The target was a STAS/SEC14 domain-containing protein from Gammaproteobacteria.

Target sequence, possibly one domain of the protein: MTTTKDRRHGSYKIEVNNQTITVRFYGSWSKETSEKMCKAFMQEVTAISNKPWACIIDLTEWELGVPEAWAPIAETNRWCAKNNQVFEAVVCTMSIQKFILKALQQELPNTESEFFASESQAINWLAEKGFILS

Starting nanobody, numbered sequentially rather than by an antibody scheme: QVQLQESGGGLVQAGGSLRLSCAASGITLSGKIAAWYRQTPGKQRERIAIILRSGNTFYVDSVKGRFTISRDDAKNTMYLQMNSLIPEDTAVYYCNLFFKEDGENHKFWGRGTQVTVSS

Computed backbone of the complex, before any changes:
Amino acid sequence: MTTTKDRRHGSYKIEVNNQTITVRFYGSWSKETSEKMCKAFMQEVTAISNKPWACIIDLTEWELGVPEAWAPIAETNRWCAKNNQVFEAVVCTMSIQKFILKALQQELPNTESEFFASESQAINWLAEKGFILS
Amino acid sequence: QVQLQESGGGLVQAGGSLRLSCAASGITLSGKIAAWYRQTPGKQRERIAIILRSGNTFYVDSVKGRFTISRDDAKNTMYLQMNSLIPEDTAVYYCNLFFKEDGENHKFWGRGTQVTVSS
Repeated sequence: MTTTKDRRHGSYKIEVNNQTITVRFYGSWSKETSEKMCKAFMQEVTAISNKPWACIIDLTEWELGVPEAWAPIAETNRWCAKNNQVFEAVVCTMSIQKFILKALQQELPNTESEFFASESQAINWLAEKGFILS
Repeated sequence: QVQLQESGGGLVQAGGSLRLSCAASGITLSGKIAAWYRQTPGKQRERIAIILRSGNTFYVDSVKGRFTISRDDAKNTMYLQMNSLIPEDTAVYYCNLFFKEDGENHKFWGRGTQVTVSS
């Protein structure tokens, strides 16, 4: 039985902790879900963007999305590149998730991006860079 | 072949100053992110200063107001001016250069230079 997953609209959760913003992706994303996430992300990150900041992207429950969902993220990444994002830690479990994120990371020439199997690895990596959660 | 060469480390009394240099060869600094890291024995390497492509600079609190990162793109060299040194600044200092090309991280490290601050 796949209908509940096949009809999921996708969702996200955004949390800010010190100079780190965490975005969690859920389900299969439409363009509309991507646009809503990007708008919410911009509302949250603006408060920390005048200093160097880091992002954790949790893809562990993400079921990809339509190609049209990538353009809003790419545009948001262009803004991030000009607005002090220095690190991006991506938590993913599938090579196709990594492939999509690497393509989007072309818009982040100022941001060091790395991939991790777990959120704890991502958190430890950022702590080494001076980005500590409380 | 990309190489980063630190110089200017050494022994200095507390309250003194040092200027570290990092000369780049095989790559240009222009358009890239430059940083200084330091490491004390038994601890993780810590980024203490960064200069972004825009020229904006940022520092960790423990060095802010005392250290200044800069770069001279014409000389292809980055610097760390360290003033009001304290024994806690004793560490190996590394310069770092970072950029992305085709979505891939490219990081280069110097070999490190020892700074020792005596009380």

Every structure and binding outcome here came from computational prediction, and none was measured.

## Variant 1: K100R/K107R

K100R/K107R, in the binder's CDR3, gave a predicted decline in affinity from the starting design, which remained the running best. K100 had hydrogen-bonded to target S113 and to the backbone of target L108 and T111, while K107 had formed a salt bridge with target E112. The variant could not be placed reliably on the target. Arginine keeps the positive charge, so its broader tip may have fitted poorly at one or both sites.

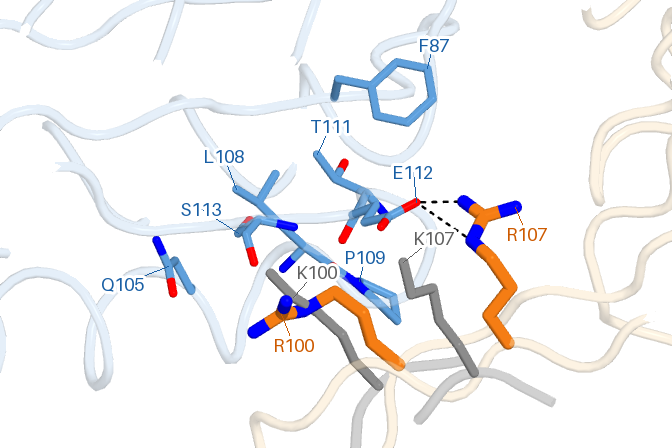
K100R/K107R near target L108, T111, E112 and S113, with old side chains in gray, new ones in orange and target residues in blue. These views use one predicted model apiece and draw its polar contacts as dashes; the text goes by what most predictions agree on, which may be fewer bonds.

## Variant 2: R53K/F58L

The CDR2 changes R53K/F58L were expected to make binding much weaker and were dropped. Binder R53 had rested against target N110, and binder F58 against target P52 and N84. No dependable bound structure emerged. Losing the flat aromatic ring may have mattered, although the two changes could not be separated.

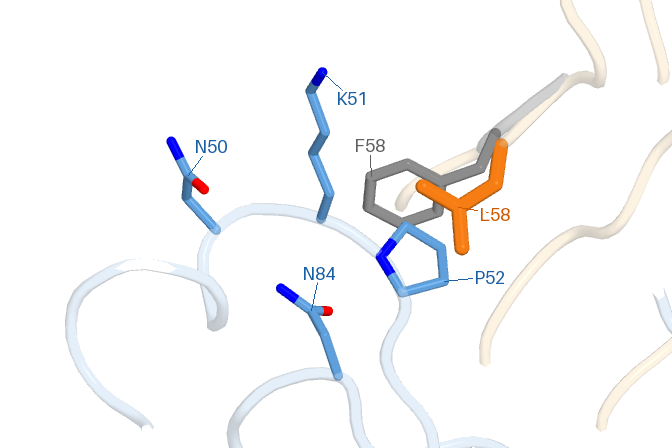
F58L, with the variant laid onto the earlier design's pose, near target K51, P52 and N84.

## Variant 3: I33M/R53P

With I33M/R53P in place, the binder roughly matched the running best in predicted binding, and neither change was kept. In CDR1, methionine at position 33 lay against target V86, whereas isoleucine had touched target N110. Binder P53 retained arginine's contact with N110, suggesting that this contact did not need a long, charged side chain.

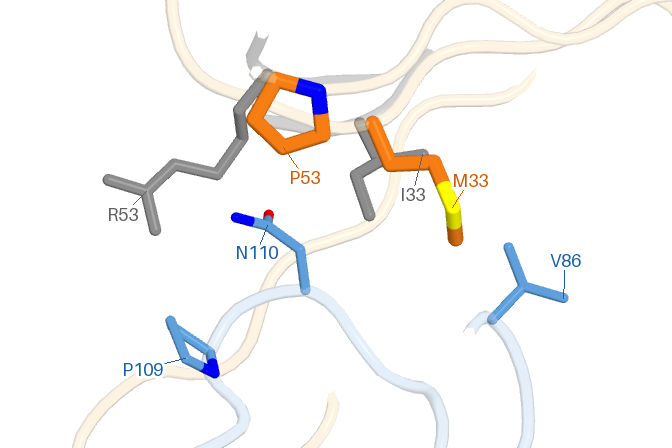
I33M/R53P beside target V86, P109 and N110.

## Variant 4: I33R/N105Q

I33R/N105Q improved predicted binding and became the running best. Where isoleucine had only packed against target N110, binder R33 hydrogen-bonded to the backbone of target V86 and N110, touched F87 and formed a salt bridge with E112. Backbone oxygens beside an acidic side chain generally suit a long, positively charged hydrogen-bond donor.

In CDR3, binder Q105 kept asparagine's hydrogen bond to the backbone of target S113 and packed against that residue, but gave up contacts with target E112 and E114. Binder K107 gained a salt bridge to E114 and no longer lay near the like charge of target K129. The binder also lost the bond from K100 to target S113 and the salt bridge from E104 to target K102. The gain could not be assigned to either change alone.

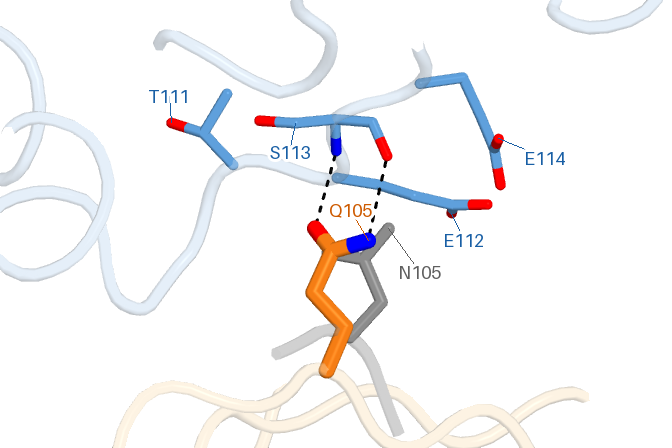
N105Q beside target E112, S113 and E114.

## Variant 5: Q105G

In the model, Q105G left the binder far worse at binding the target, so glutamine was retained. Binder Q105 had lain against target S113 and bonded to its backbone, while the glycine variant had no trustworthy placement. Removing the side chain probably cost an anchor on this target strand and may also have loosened CDR3.

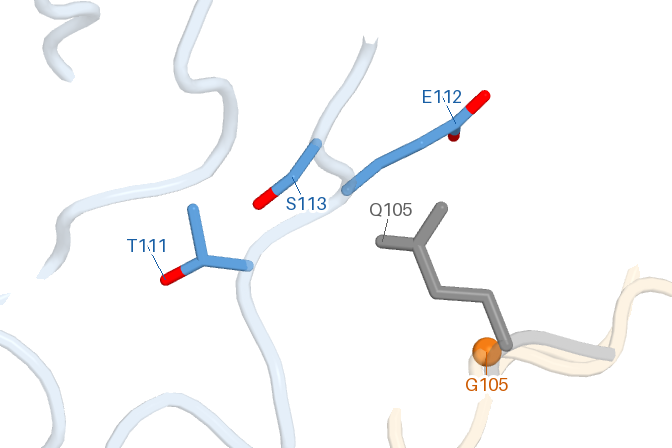
Q105G near target T111, E112 and S113.

## Variant 6: F98H

F98H produced a decline in computed affinity and was discarded. In CDR3, F98 had covered target N110, T111 and E112. Histidine kept the T111 and E112 contacts but lost N110, while binder K100 regained its hydrogen bond to target S113. The smaller, more polar ring seemed to cover this surface less effectively.

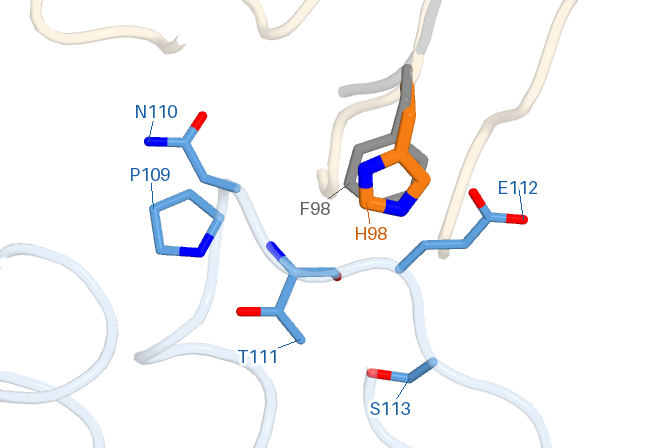
F98H against target N110, T111 and E112.

## Variant 7: R33K

R33K was expected to make binding neither appreciably stronger nor weaker, and arginine stayed. Lysine preserved the salt bridge with target E112 and the hydrogen bond to the V86 backbone, but lost the contacts with target N110 and F87. Binder Q44 picked up a contact with target A127. The features shared by lysine and arginine, length and positive charge, appeared sufficient here.

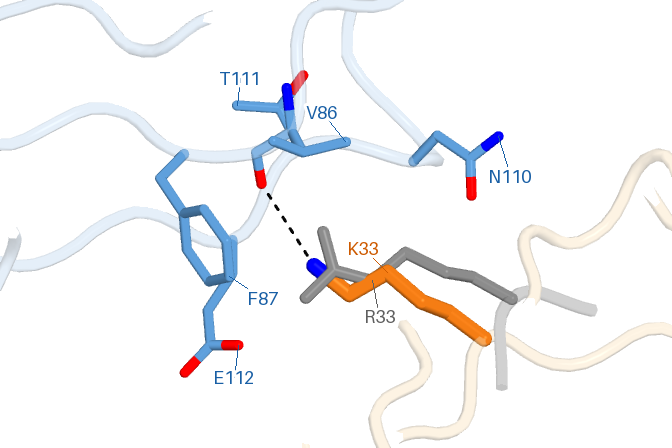
R33K among target V86, F87, N110 and E112.

## Variant 8: L52R/G103S

With L52R/G103S, the modelled binder greatly underperformed the running best, and the pair was dropped. In CDR2, L52 had packed against target N84 and N110, while G103 in CDR3 had only grazed target Q106. The variant's position on the target was uncertain. A long, charged residue may have crowded the leucine site, but serine could also have disturbed a loop shape that needed glycine.

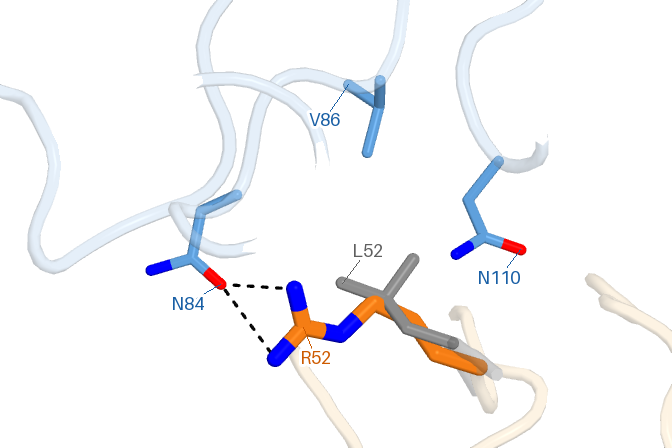
L52R near target N84, V86 and N110.

## Variant 9: R53N

R53N greatly improved predicted binding and was carried forward in the new running best. Binder R53 had packed against target P109 and N110, with a backbone hydrogen bond to N110. Asparagine kept the N110 interactions and lost the P109 contact, so the contacts alone did not explain the gain. A short, neutral amide may have settled more easily beside this target loop than a long, flexible arginine.

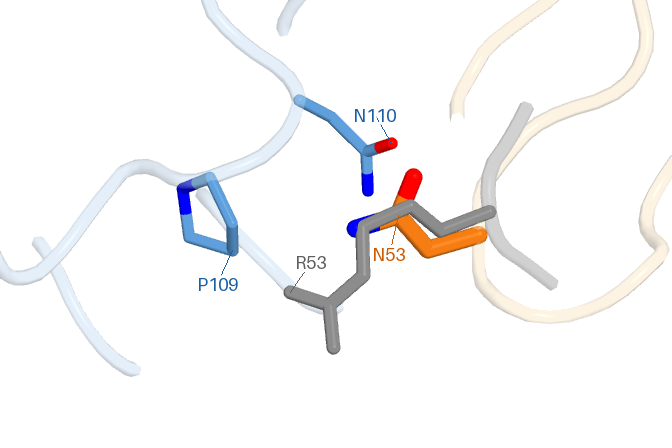
R53N beside target P109 and N110.

## Variant 10: G31N/T57A

In the model, G31N/T57A left the binder better at binding the target, and both changes entered the running best. Neither position, 31 in CDR1 or 57 in CDR2, touched the target consistently before or after. Any benefit was presumably indirect, perhaps through loop shape, and could not be traced to one change.

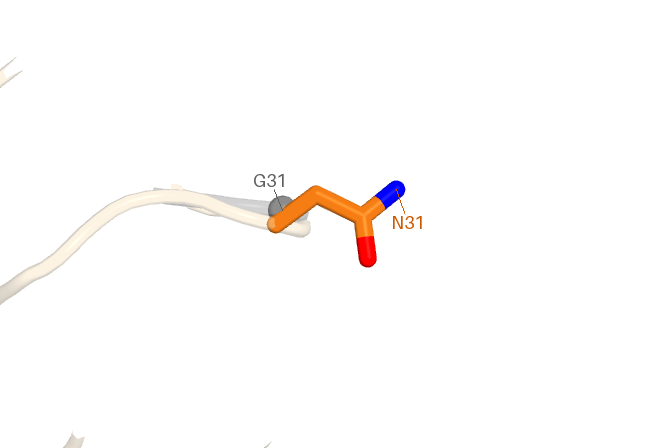
G31N, with no target residue close enough to be drawn.

## Variant 11: R33E/F58Y

R33E/F58Y brought a steep decline in predicted affinity and was not adopted. Binder E33 lost arginine's salt bridge with target E112 and its backbone hydrogen bonds, only brushing target V86 and N110. Glutamate would be expected to repel E112 and cannot normally donate hydrogen bonds to backbone oxygens. Binder Y58 still met target K51 and P52 but lost N84.

Binder L52 also lost its packing, and N53 its backbone bond to target N110. New framework contacts, including a salt bridge from binder R45 to target E128, suggested a shifted binding position. Charge reversal was a plausible cause, but tyrosine may have contributed.

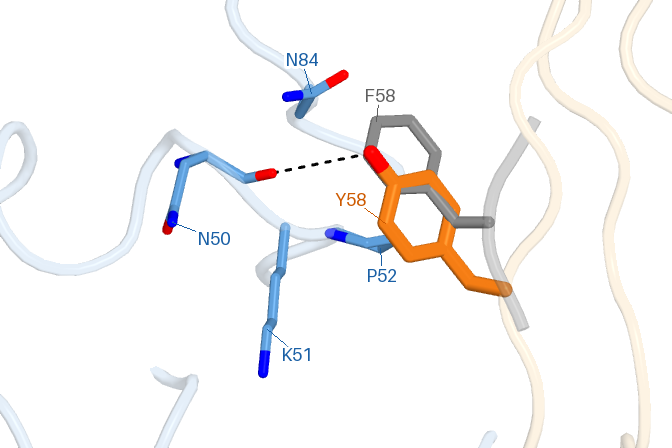
F58Y near target K51, P52 and N84.

## Variant 12: F58I

F58I was expected to weaken binding sharply, so phenylalanine stayed. Binder F58 had spanned target K51, P52 and N84. Isoleucine reached only P52 and N84, and binder L52 lost its own contact with N84. A branched aliphatic side chain seemed a poor substitute for the broad ring, which may also help explain the result with R53K/F58L.

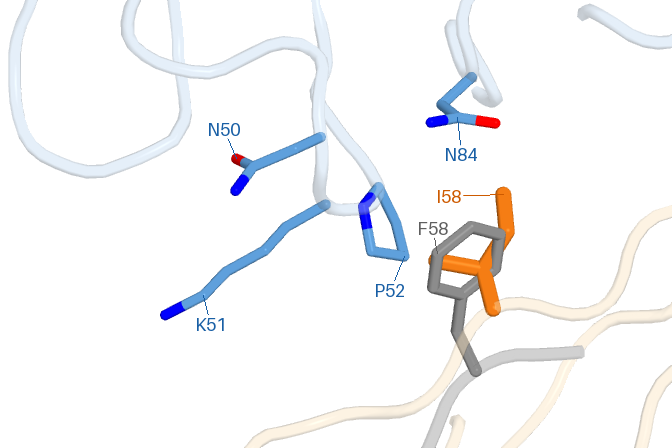
F58I against target K51, P52 and N84.

## Variant 13: R33L/Q105N

With R33L/Q105N in place, the binder fell far below the running best in predicted binding, and neither change was kept. No reliable complex was obtained. Leucine could reproduce neither R33's salt bridge with target E112 nor its hydrogen bonds to the target backbone. Asparagine at binder position 105 had bonded to target S113 in the starting design, so the lost charge was the likelier cause, though this was not tested separately.

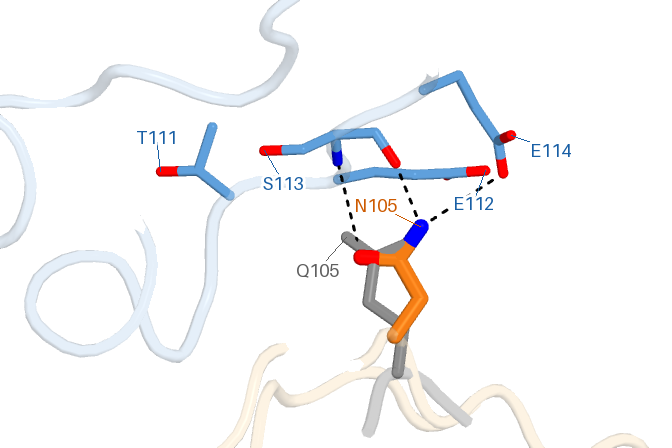
Q105N near target E112, S113 and E114.

## Variant 14: N56L/F98P

N56L/F98P severely impaired computed binding and was set aside. Binder N56, in CDR2, had made only glancing contact with target N84, whereas F98 had covered target N110, T111 and E112. The variant lacked a well-defined bound arrangement. Proline removed the aromatic surface and may have distorted the CDR3 backbone, although an effect of L56 could not be excluded.

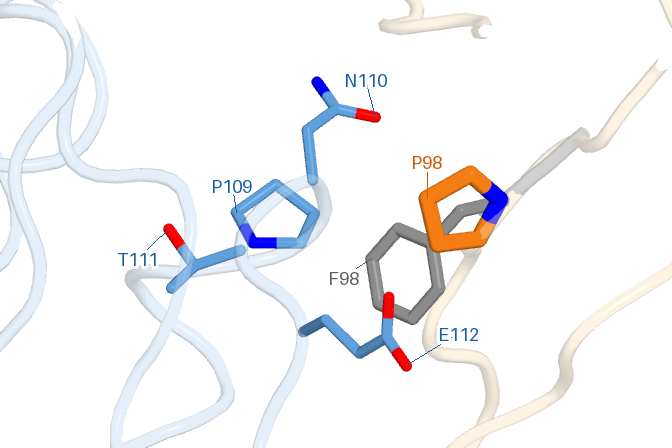
F98P near target N110, T111 and E112.

## Variant 15: I50V/F98R

In the model, I50V/F98R left the binder much worse at binding the target, and the running best was unchanged. Binder I50, in CDR2, had lightly touched target P52 and V86. The variant could not be positioned with confidence. Despite the nearby acidic target E112, arginine may have been unable to replace F98's ring packing, consistent with the decline for histidine. The contribution of V50 remained unresolved.

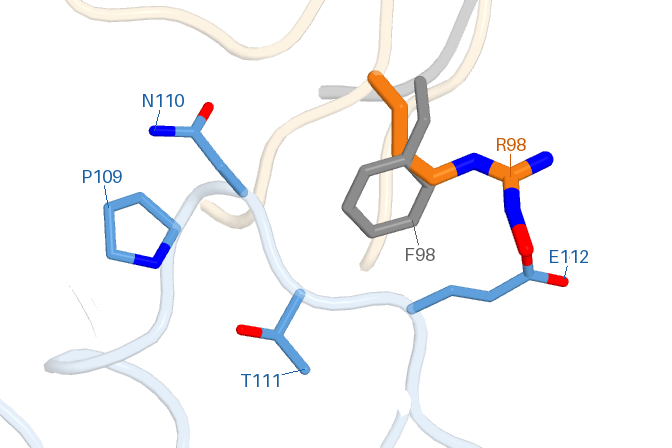
F98R near target N110, T111 and E112.

## Overall best design

The best design was variant 10, carrying G31N/I33R/R53N/T57A/N105Q relative to the start. Its predicted binding was far better than that of the starting design, and its interface was modelled with confidence.

Final sequence: QVQLQESGGGLVQAGGSLRLSCAASGITLSNKRAAWYRQTPGKQRERIAIILNSGNAFYVDSVKGRFTISRDDAKNTMYLQMNSLIPEDTAVYYCNLFFKEDGEQHKFWGRGTQVTVSS

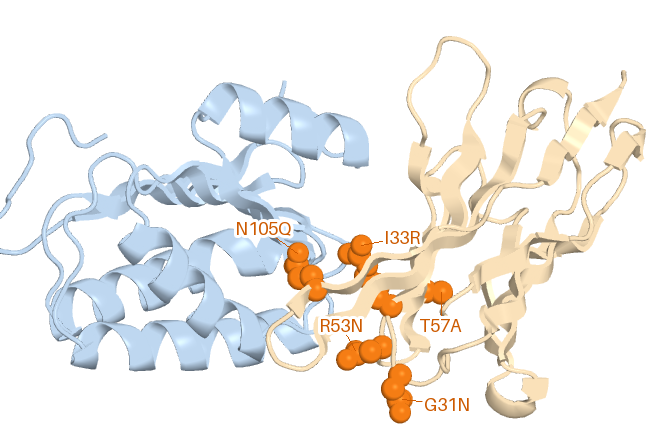
The whole final complex, with the target in pale blue, the binder in pale orange and side chains that differ from the start as orange spheres.

## What the predictions favored

The modelled interface centered on the target loop and strand from L108 to E114. The predictions favored arginine or lysine at binder position 33, reaching target E112 and the V86 backbone, and asparagine over arginine at position 53, beside target N110. They favored phenylalanine at position 58, across target K51, P52 and N84, and at position 98, across target N110 to E112. An amide side chain at position 105 held the target S113 backbone, with glutamine in the best design.

With less direct evidence, they supported keeping binder L52 against target N84 and N110, K100 bonded to the target backbone, K107 paired with target E112 and E114, and the N31/A57 pair. Binder Q44 and R47 added framework contacts at target E128, K129 and F131 but were never varied.

The predictions argued most directly against glycine at binder position 105, isoleucine at 58 and histidine at 98. Paired changes also cautioned against acidic or aliphatic replacements for R33, proline or arginine at 98, arginine at 52, and exchanging both K100 and K107 for arginine.